# Fitting a minibinder to a bacterial N-acetyltransferase

The starting design is a 94-residue minibinder set against a bacterial N-acetyltransferase. Nothing here has been tested in the lab: all structures and effects on binding are model predictions.

Target sequence: MKTLPGKYASPEGRLIIAEYNSEIAGCVAVKKIGEGVCEMKRLYVRPKFRGKKIGRMLAERIVADASDIGYDLMRLDTLERLKEAISLYRSMGFKETTAYVYNPIEDVVYMELKLNS

Starting design: QEELIKMMLKKFLKKMRHLPREERLEILEAFLEVMIDDPEERERIKKEFEREEEGDAEGQEEYKKEEEEEKEGEEEGNIRWYYYNKNTFEEEEQ

Predicted starting complex, target first:
Amino acid sequence: MKTLPGKYASPEGRLIIAEYNSEIAGCVAVKKIGEGVCEMKRLYVRPKFRGKKIGRMLAERIVADASDIGYDLMRLDTLERLKEAISLYRSMGFKETTAYVYNPIEDVVYMELKLNS
Amino acid sequence: QEELIKMMLKKFLKKMRHLPREERLEILEAFLEVMIDDPEERERIKKEFEREEEGDAEGQEEYKKEEEEEKEGEEEGNIRWYYYNKNTFEEEEQ
Repeated sequence: MKTLPGKYASPEGRLIIAEYNSEIAGCVAVKKIGEGVCEMKRLYVRPKFRGKKIGRMLAERIVADASDIGYDLMRLDTLERLKEAISLYRSMGFKETTAYVYNPIEDVVYMELKLNS
Repeated sequence: QEELIKMMLKKFLKKMRHLPREERLEILEAFLEVMIDDPEERERIKKEFEREEEGDAEGQEEYKKEEEEEKEGEEEGNIRWYYYNKNTFEEEEQ
């Protein structure tokens, strides 16, 4: 385990960039939002690179990285309309949280995944 | 550390200058989420980016996507993974 020198070093936040054949193809980020709790943000794959499973690979990598950093829980929010994204998150073990009142029509869905359980 | 973040931002903006505006904004937003803690500072940087686009690029009035490409079978590809935080950045191949 390498010791990082500043308060801004890991494990606070991380950006992952995917390049496919030397072109930026997508990105994802994670940020600390509470003690032992992080949030996945900005998972994005450029339209040119859709269909190559890069989104799944990005999501899997940021989850693994957050676990290695030491977070216990990862949260995310997404739009209810984004069925493919929700399906991806469910396949990775994310579950909807019901702690908040939300609009079930075209609204934000909150999900979470326990890390290192 | 601020100088490193500014250098990284300049490199990112330069590397993606030829991308459609909407795609550049998505990547810029991801960068800002990690590198800049202050929401107001993130918004200021984003607005500066948008102003430069109005002054320079034609993408404002019209998106050009000659980059759309048919996928051929699903290749392979050579995927490289880059991991960044506020203090360091490095390429990590998997």

The binder's first two helices lie over target I24, R42, Y44 and R46. Its first strand forms backbone hydrogen bonds with target L15, I17, E19 and N21, while side chains from that strand reach the target helix carrying M57 and R61. Each round makes substitutions in the working design, the best so far, and is judged against it. Substituted positions always belong to the binder.

## Helix 2 and the strand pairing

Problem 1. Binder E23 forms a salt bridge with target R46, E29 with target R42, and E33 with target K31. Would E to W at position 23, E to F at 29 and E to R at 33 be a predicted gain or loss for binding?

Solution. A large loss, and the model cannot place the variant reliably. Removing acids from a basic surface and adding a positive charge probably explains it, though the substitutions cannot be judged separately.

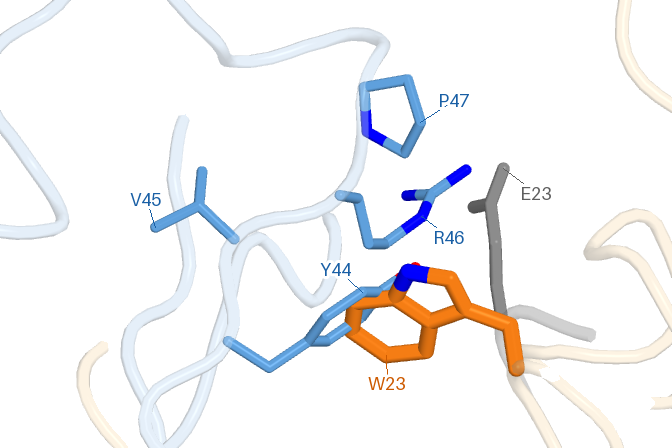
E to W at position 23, overlaid on the earlier pose near target Y44, R46 and P47, with the old side chain gray, the new one orange and target residues blue. Dashes in these pictures mark polar contacts in a single prediction; some don't hold up in repeat predictions, and the text doesn't count them.

Problem 2. Binder I27 rests against target I24 and Y44. Does I to N at position 27 undermine the modelled binding?

Solution. No, it keeps pace, though the working design stays. The asparagine only grazes target I17 and C27. Binder M16 and L19 gain contacts with target I17 and I24, respectively, which may compensate.

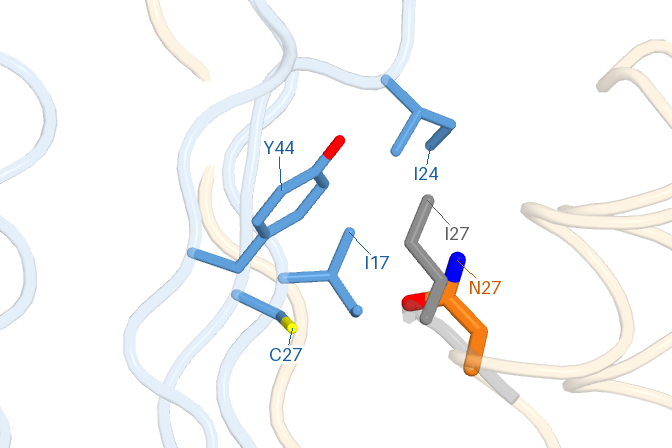
I to N at position 27, with target I17, I24, C27 and Y44.

Problem 3. Binder E33 touches target K31 and K41, N78 pairs with the backbone of target N21, and Y84 lies against target L15 and I17. With E to D at position 33, N to K at 78 and Y to L at 84, is weaker binding predicted?

Solution. No, better binding is predicted, and this becomes the working design. D33 keeps a backbone hydrogen bond to target K31 but moves its salt bridge to target R42. K78 adds hydrogen bonding to target N21, L84 preserves the tyrosine's contacts, and binder E92 now pairs with target R61. The improved polar pairing may help, but no single substitution can take the credit.

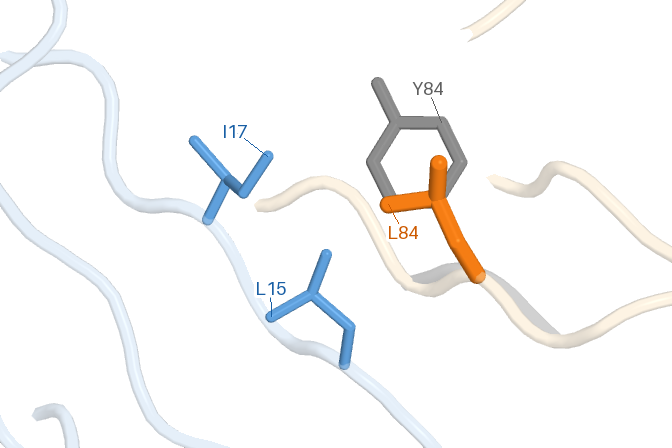
Y to L at position 84, with target L15 and I17.

Problem 4. Binder I27 touches target Y44, and the binder's own R42 sits near the like charge of target K31. Tell me if I to N at position 27 with R to A at 42 compromises predicted binding.

Solution. Yes, severely, and no dependable pose emerges. N27 was tolerated earlier, so the cause may be the lost arginine, the combination or the changed background. The contacts do not settle it.

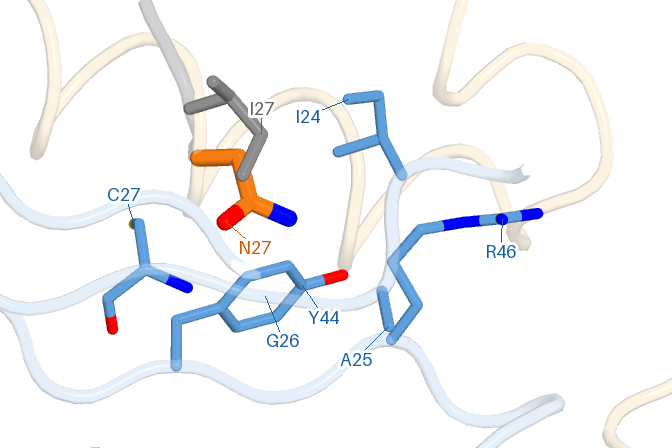
I to N at position 27, overlaid on the earlier pose near target I24, C27 and Y44.

## Strand 1 and the flanking contacts

Problem 5. Binder I79 sits against target Y20 and M57. Would I to W at position 79 be a gain or a loss in modelled binding?

Solution. Neither one, so I79 stays. The larger ring also reaches target A18, E19 and I54. There appears to be room for it, but extra contact alone brings no clear benefit.

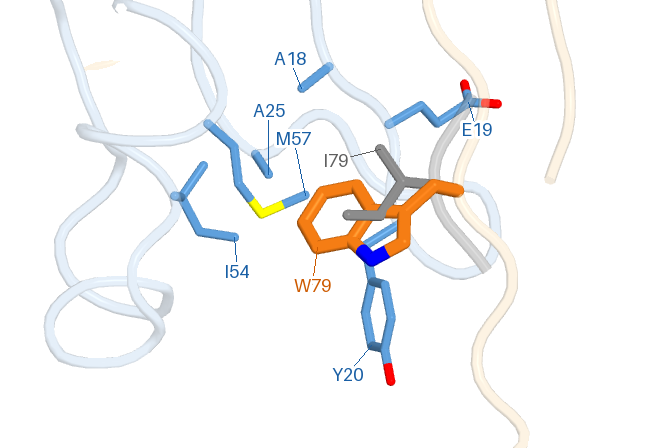
I to W at position 79, with target A18, E19, Y20, I54 and M57.

Problem 6. Binder Y83 touches target I16 and hydrogen-bonds to target R61. Does Y to H at position 83 undermine the working design's predicted hold?

Solution. No, it keeps pace without being adopted. Histidine still meets target I16 and bonds to target D65 instead, apparently an even trade.

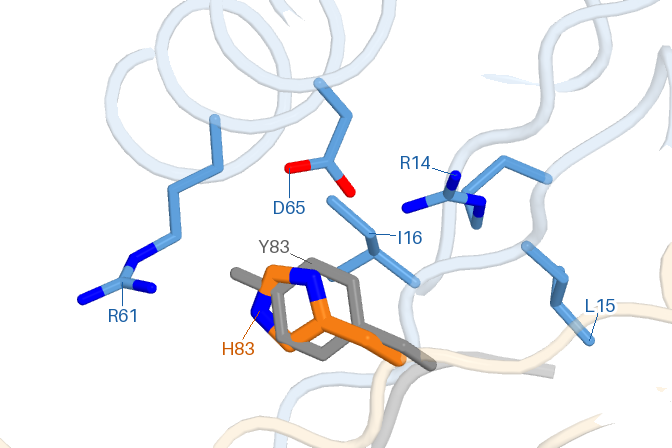
Y to H at position 83, with target I16, R61 and D65.

Problem 7. Binder E75 makes a backbone hydrogen bond to target Y20, and W81 nestles among target A18, M57, L58 and R61. Is poorer binding expected from E to R at position 75 with W to F at 81?

Solution. Yes, weaker binding is predicted. R75 only brushes target Y20. F81 keeps the tryptophan's neighbours and adds target I16, but binder L84 loses side-chain contact with target L15. The lost hydrogen bond or the smaller ring could be responsible.

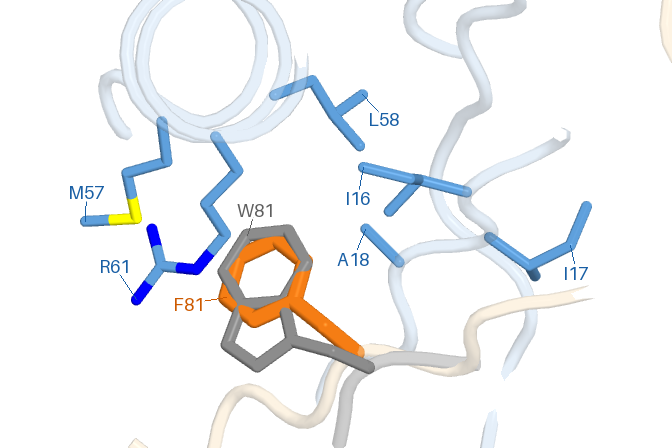
W to F at position 81, with target I16, A18, M57, L58 and R61.

Problem 8. Binder E29 forms a salt bridge with target R42. Tell me if E to W at position 29 compromises computed binding.

Solution. No, it is intact, and the working design is unchanged. The tryptophan hardly meets target R42. The bridge may be dispensable because binder D33 pairs with the same arginine.

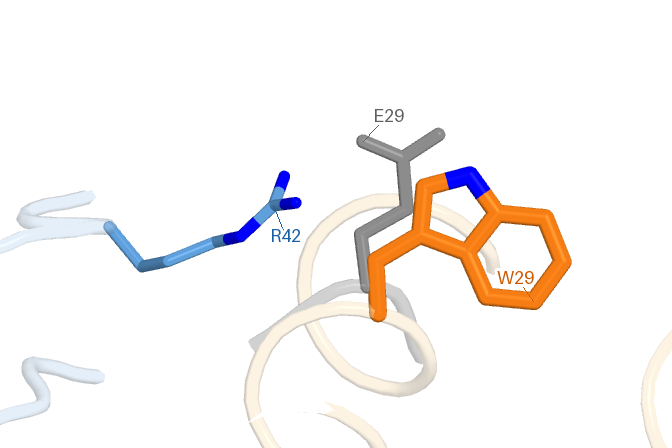
E to W at position 29, with target R42.

Problem 9. Binder K78 hydrogen-bonds to target N21. Would K to Y at position 78 be a predicted gain or loss?

Solution. Neither one, and K78 stays. Tyrosine makes the same bonds, which involve the backbone and so probably depend little on this side chain.

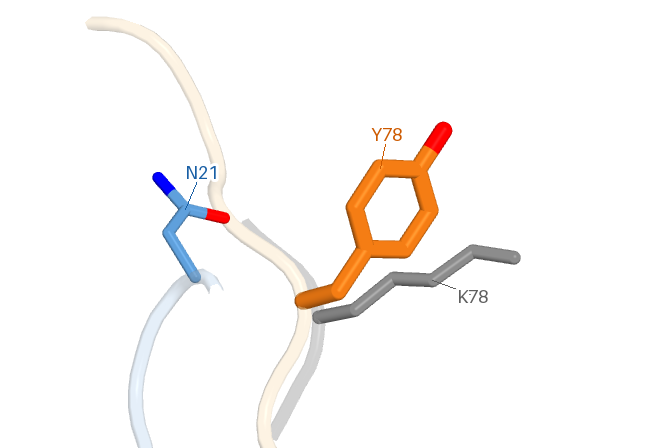
K to Y at position 78, with target N21.

Problem 10. Binder I79 touches target Y20 and M57, R80 pairs with target E19 by backbone and charge, and L84 lies against target L15 and I17. Does I to N at position 79, with R to Y at 80 and L to D at 84, undermine the modelled binding?

Solution. Yes, badly, and the pose shifts. N79 scarcely reaches target E19, Y80 moves to target M57, and D84 forms a salt bridge with target R14. Several backbone bonds along the strand disappear. Placing polar groups on hydrophobic patches plausibly disrupts the pairing, although the individual effects are unknown.

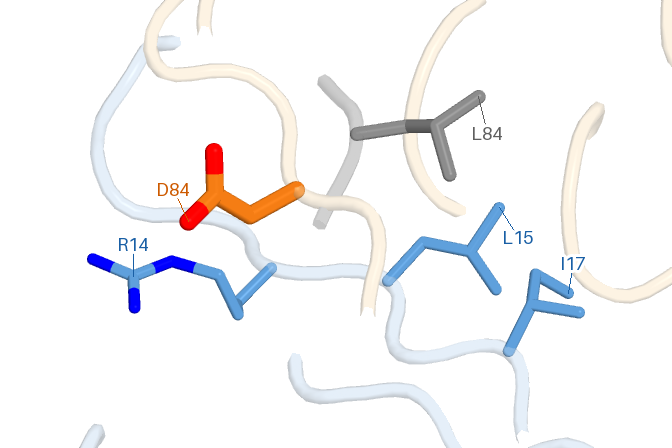
L to D at position 84, with target R14, L15 and I17.

## The loops and the sheet edge

Problem 11. Binder L19, in the loop after helix 1, leans on target R46. Is the variant with L to F at position 19 predicted to bind less well than the working design?

Solution. Yes, weaker binding is expected. Phenylalanine still touches target R46, but binder E23 loses target P47 and binder I27 loses target Y44. The bulkier ring may nudge helix 2 out of place.

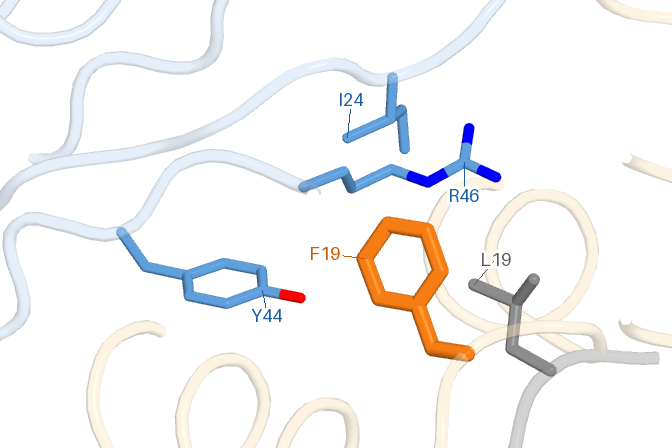
L to F at position 19, with the earlier binder overlaid, near target I24, Y44 and R46.

Problem 12. Binder E76 skims target Y20, while Y83 contacts target I16 and R61. Tell me if E to V at position 76 with Y to K at 83 compromises predicted binding.

Solution. No, it is intact, though neither substitution is kept. V76 remains peripheral. K83 touches target I16 and forms a salt bridge with target D65, a benefit perhaps offset by repulsion from target R14 and R61.

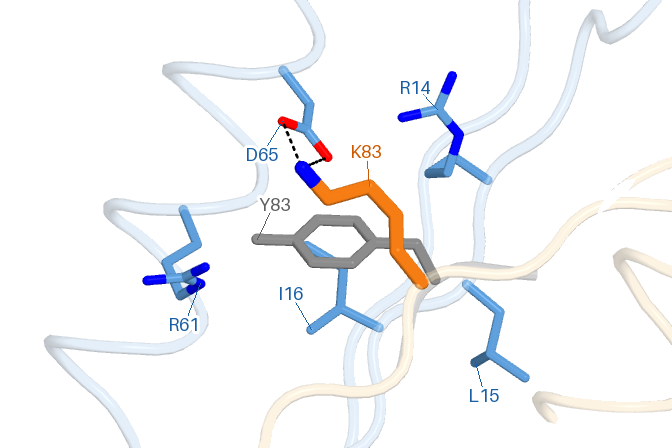
Y to K at position 83, with target R14, I16, R61 and D65.

Problem 13. Binder E76 has only its glancing contact with target Y20. Would E to I at position 76 be a gain or a loss in computed binding?

Solution. A large loss. The pose shifts, and the isoleucine finds no lasting partner on the target. The contacts do not explain this, especially as the similar valine was tolerated alongside K83.

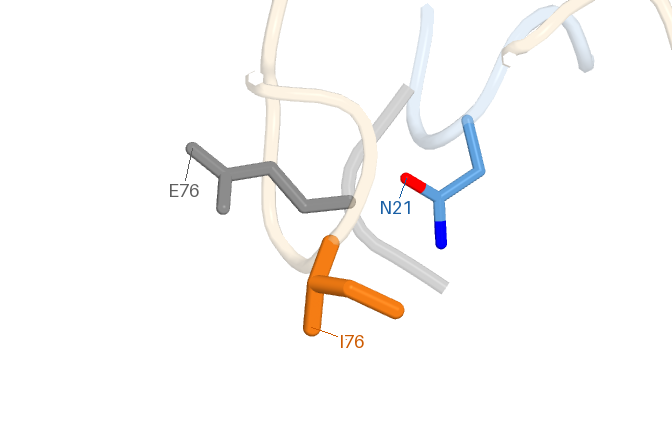
E to I at position 76, with the earlier binder overlaid, near target N21.

Problem 14. Binder V34 rests on target G13, R14 and L15, and R80 forms a salt bridge with target E19. Does V to W at position 34 with R to K at 80 undermine the predicted binding?

Solution. Yes, it undermines it. W34 meets the same residues as valine, while K80 keeps the backbone bond but loses the bridge. Crowding or the lost charge pair may outweigh new contacts elsewhere, such as binder D37 with target K31.

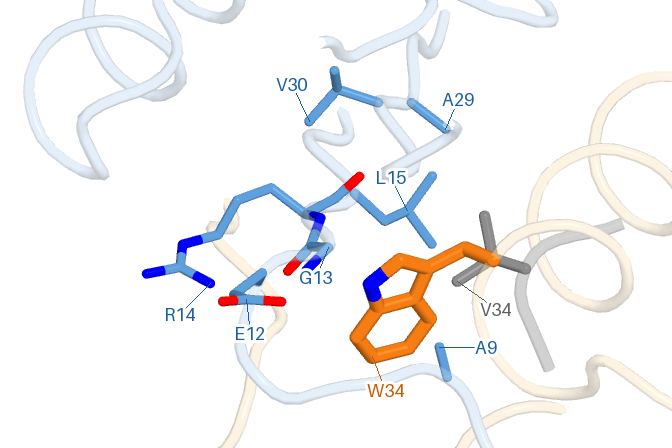
V to W at position 34, with target G13, R14 and L15.

Problem 15. Binder I79 touches target Y20 and M57, and Y83 touches target I16 and R61. Is weaker binding predicted for I to W at position 79 together with Y to H at 83?

Solution. No, better binding is predicted, and both enter the working design. W79 extends to target I54, and H83 hydrogen-bonds to target D65. Neither made a clear difference alone, so small benefits at separate points on the strand may be adding up.

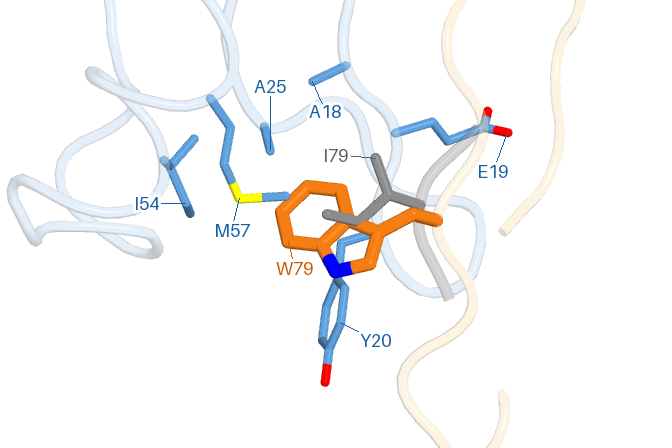
I to W at position 79, with target Y20, I54 and M57.

## The helices and the end of strand 1

Problem 16. Binder E23 lies against target Y44 and P47 and pairs with target R46, while N85 grazes target P11, G13 and R14. Tell me if E to D at position 23 with N to Q at 85 compromises modelled binding.

Solution. Yes, it is compromised. D23 keeps the salt bridge and hydrogen-bonds to target Y44 but no longer reaches target P47, and binder I27 loses target Y44. Q85 bonds to target S10 and R14. The shorter acid may seat helix 2 less well, though the glutamine could also contribute.

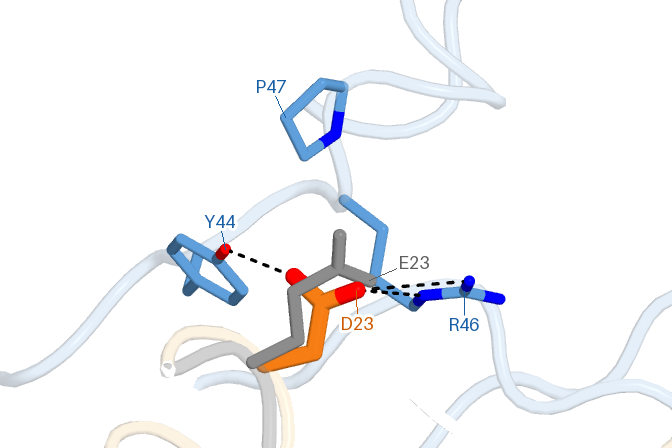
E to D at position 23, with target Y44, R46 and P47.

Problem 17. Binder F12, in helix 1, covers target I17 and I24. Would F to M at position 12 be a predicted gain or loss?

Solution. A loss. Methionine reaches only target I17, and binder R80 loses its salt bridge to target E19. A broad, rigid ring probably spans this hydrophobic patch better than a flexible chain.

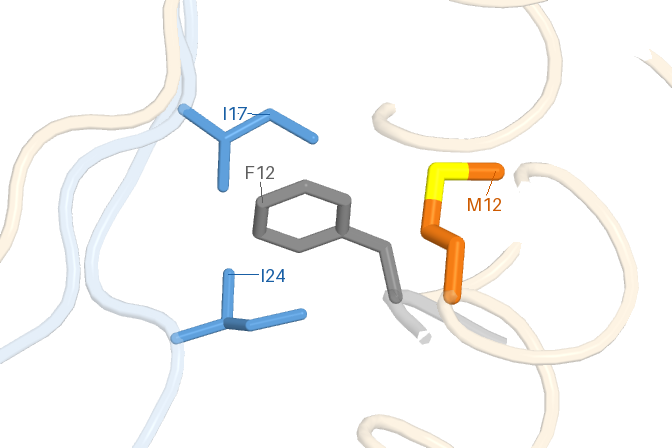
F to M at position 12, with target I17 and I24.

Problem 18. Binder I27 touches target I24 and Y44, and E92, in strand 2, forms a salt bridge with target R61. Does I to A at position 27 with E to A at 92 undermine computed binding?

Solution. Yes, greatly, and the model settles on no trustworthy arrangement. Removing a hydrophobic contact and a charge pair together may be too much, but their shares cannot be separated.

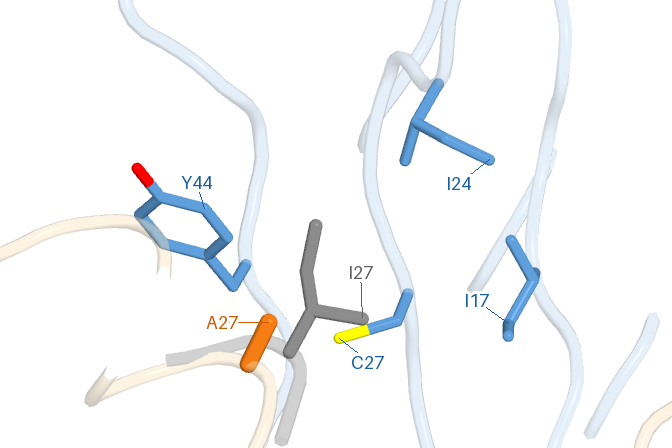
I to A at position 27, overlaid on the earlier pose near target I17, I24, C27 and Y44.

Problem 19. Binder N85 makes only faint contact with target P11, G13 and R14. Is poorer binding expected from N to S at position 85?

Solution. No, better binding is expected, and the serine is kept. It settles against target R14, and binder L84 picks up contact with target I17. The smaller side chain may let the end of the strand sit closer.

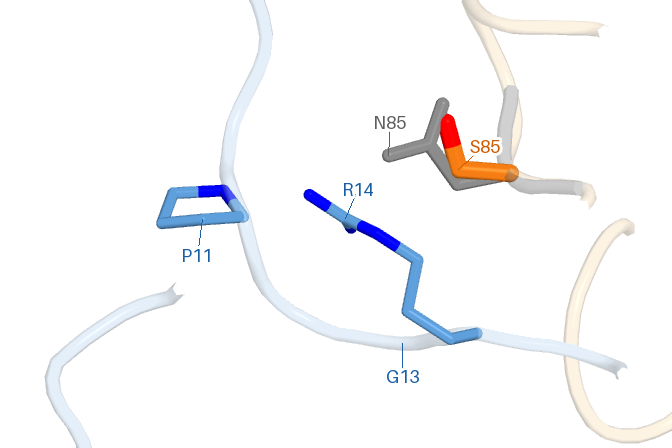
N to S at position 85, with target P11, G13 and R14.

## The whole interface

The best design comes from round 19 and differs from the start at D33, K78, W79, H83, L84 and S85. It is predicted to bind far better than the starting design, with a confidently modelled interface.

Final design: QEELIKMMLKKFLKKMRHLPREERLEILEAFLDVMIDDPEERERIKKEFEREEEGDAEGQEEYKKEEEEEKEGEEEGKWRWYHLSKNTFEEEEQ

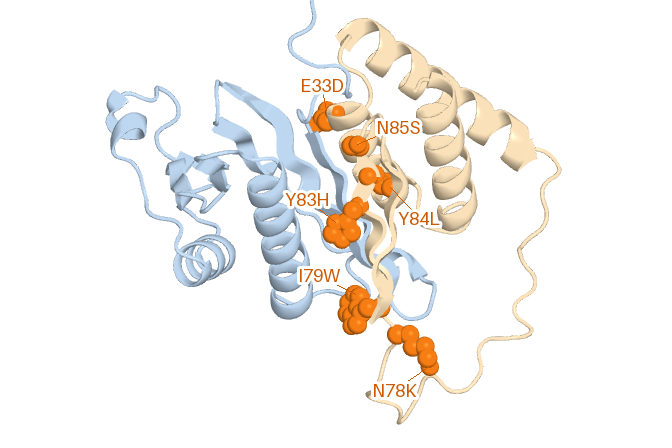
The final complex, with the target pale blue, the binder pale orange and the side chains that differ from the start as orange spheres.

The predictions favor a binder strand, positions 78 to 84, paired with the target backbone from L15 to N21. Along it they favor large aromatics at binder 79 and 81 against the target's M57 helix, and a hydrophobic residue at 84 over target L15 and I17. Histidine at binder 83, bonding to target D65, is favored in combination with W79, and a small serine suits position 85 beside target R14.

On the helical side, they favor binder F12 over target I17, leucine at 19, and acids at 23 and 33 facing target R46 and R42. Keeping binder I27, V34, R80 and E92 is prudent, although the evidence against replacing them comes from combined substitutions. Binder positions 29 and 78 appear more forgiving.

The predictions argue against stripping several acids from the side facing the target's basic residues, making the strand's hydrophobic positions polar together, and enlarging position 19 to phenylalanine. They also disfavor isoleucine at binder 76, despite how little that position touches the target.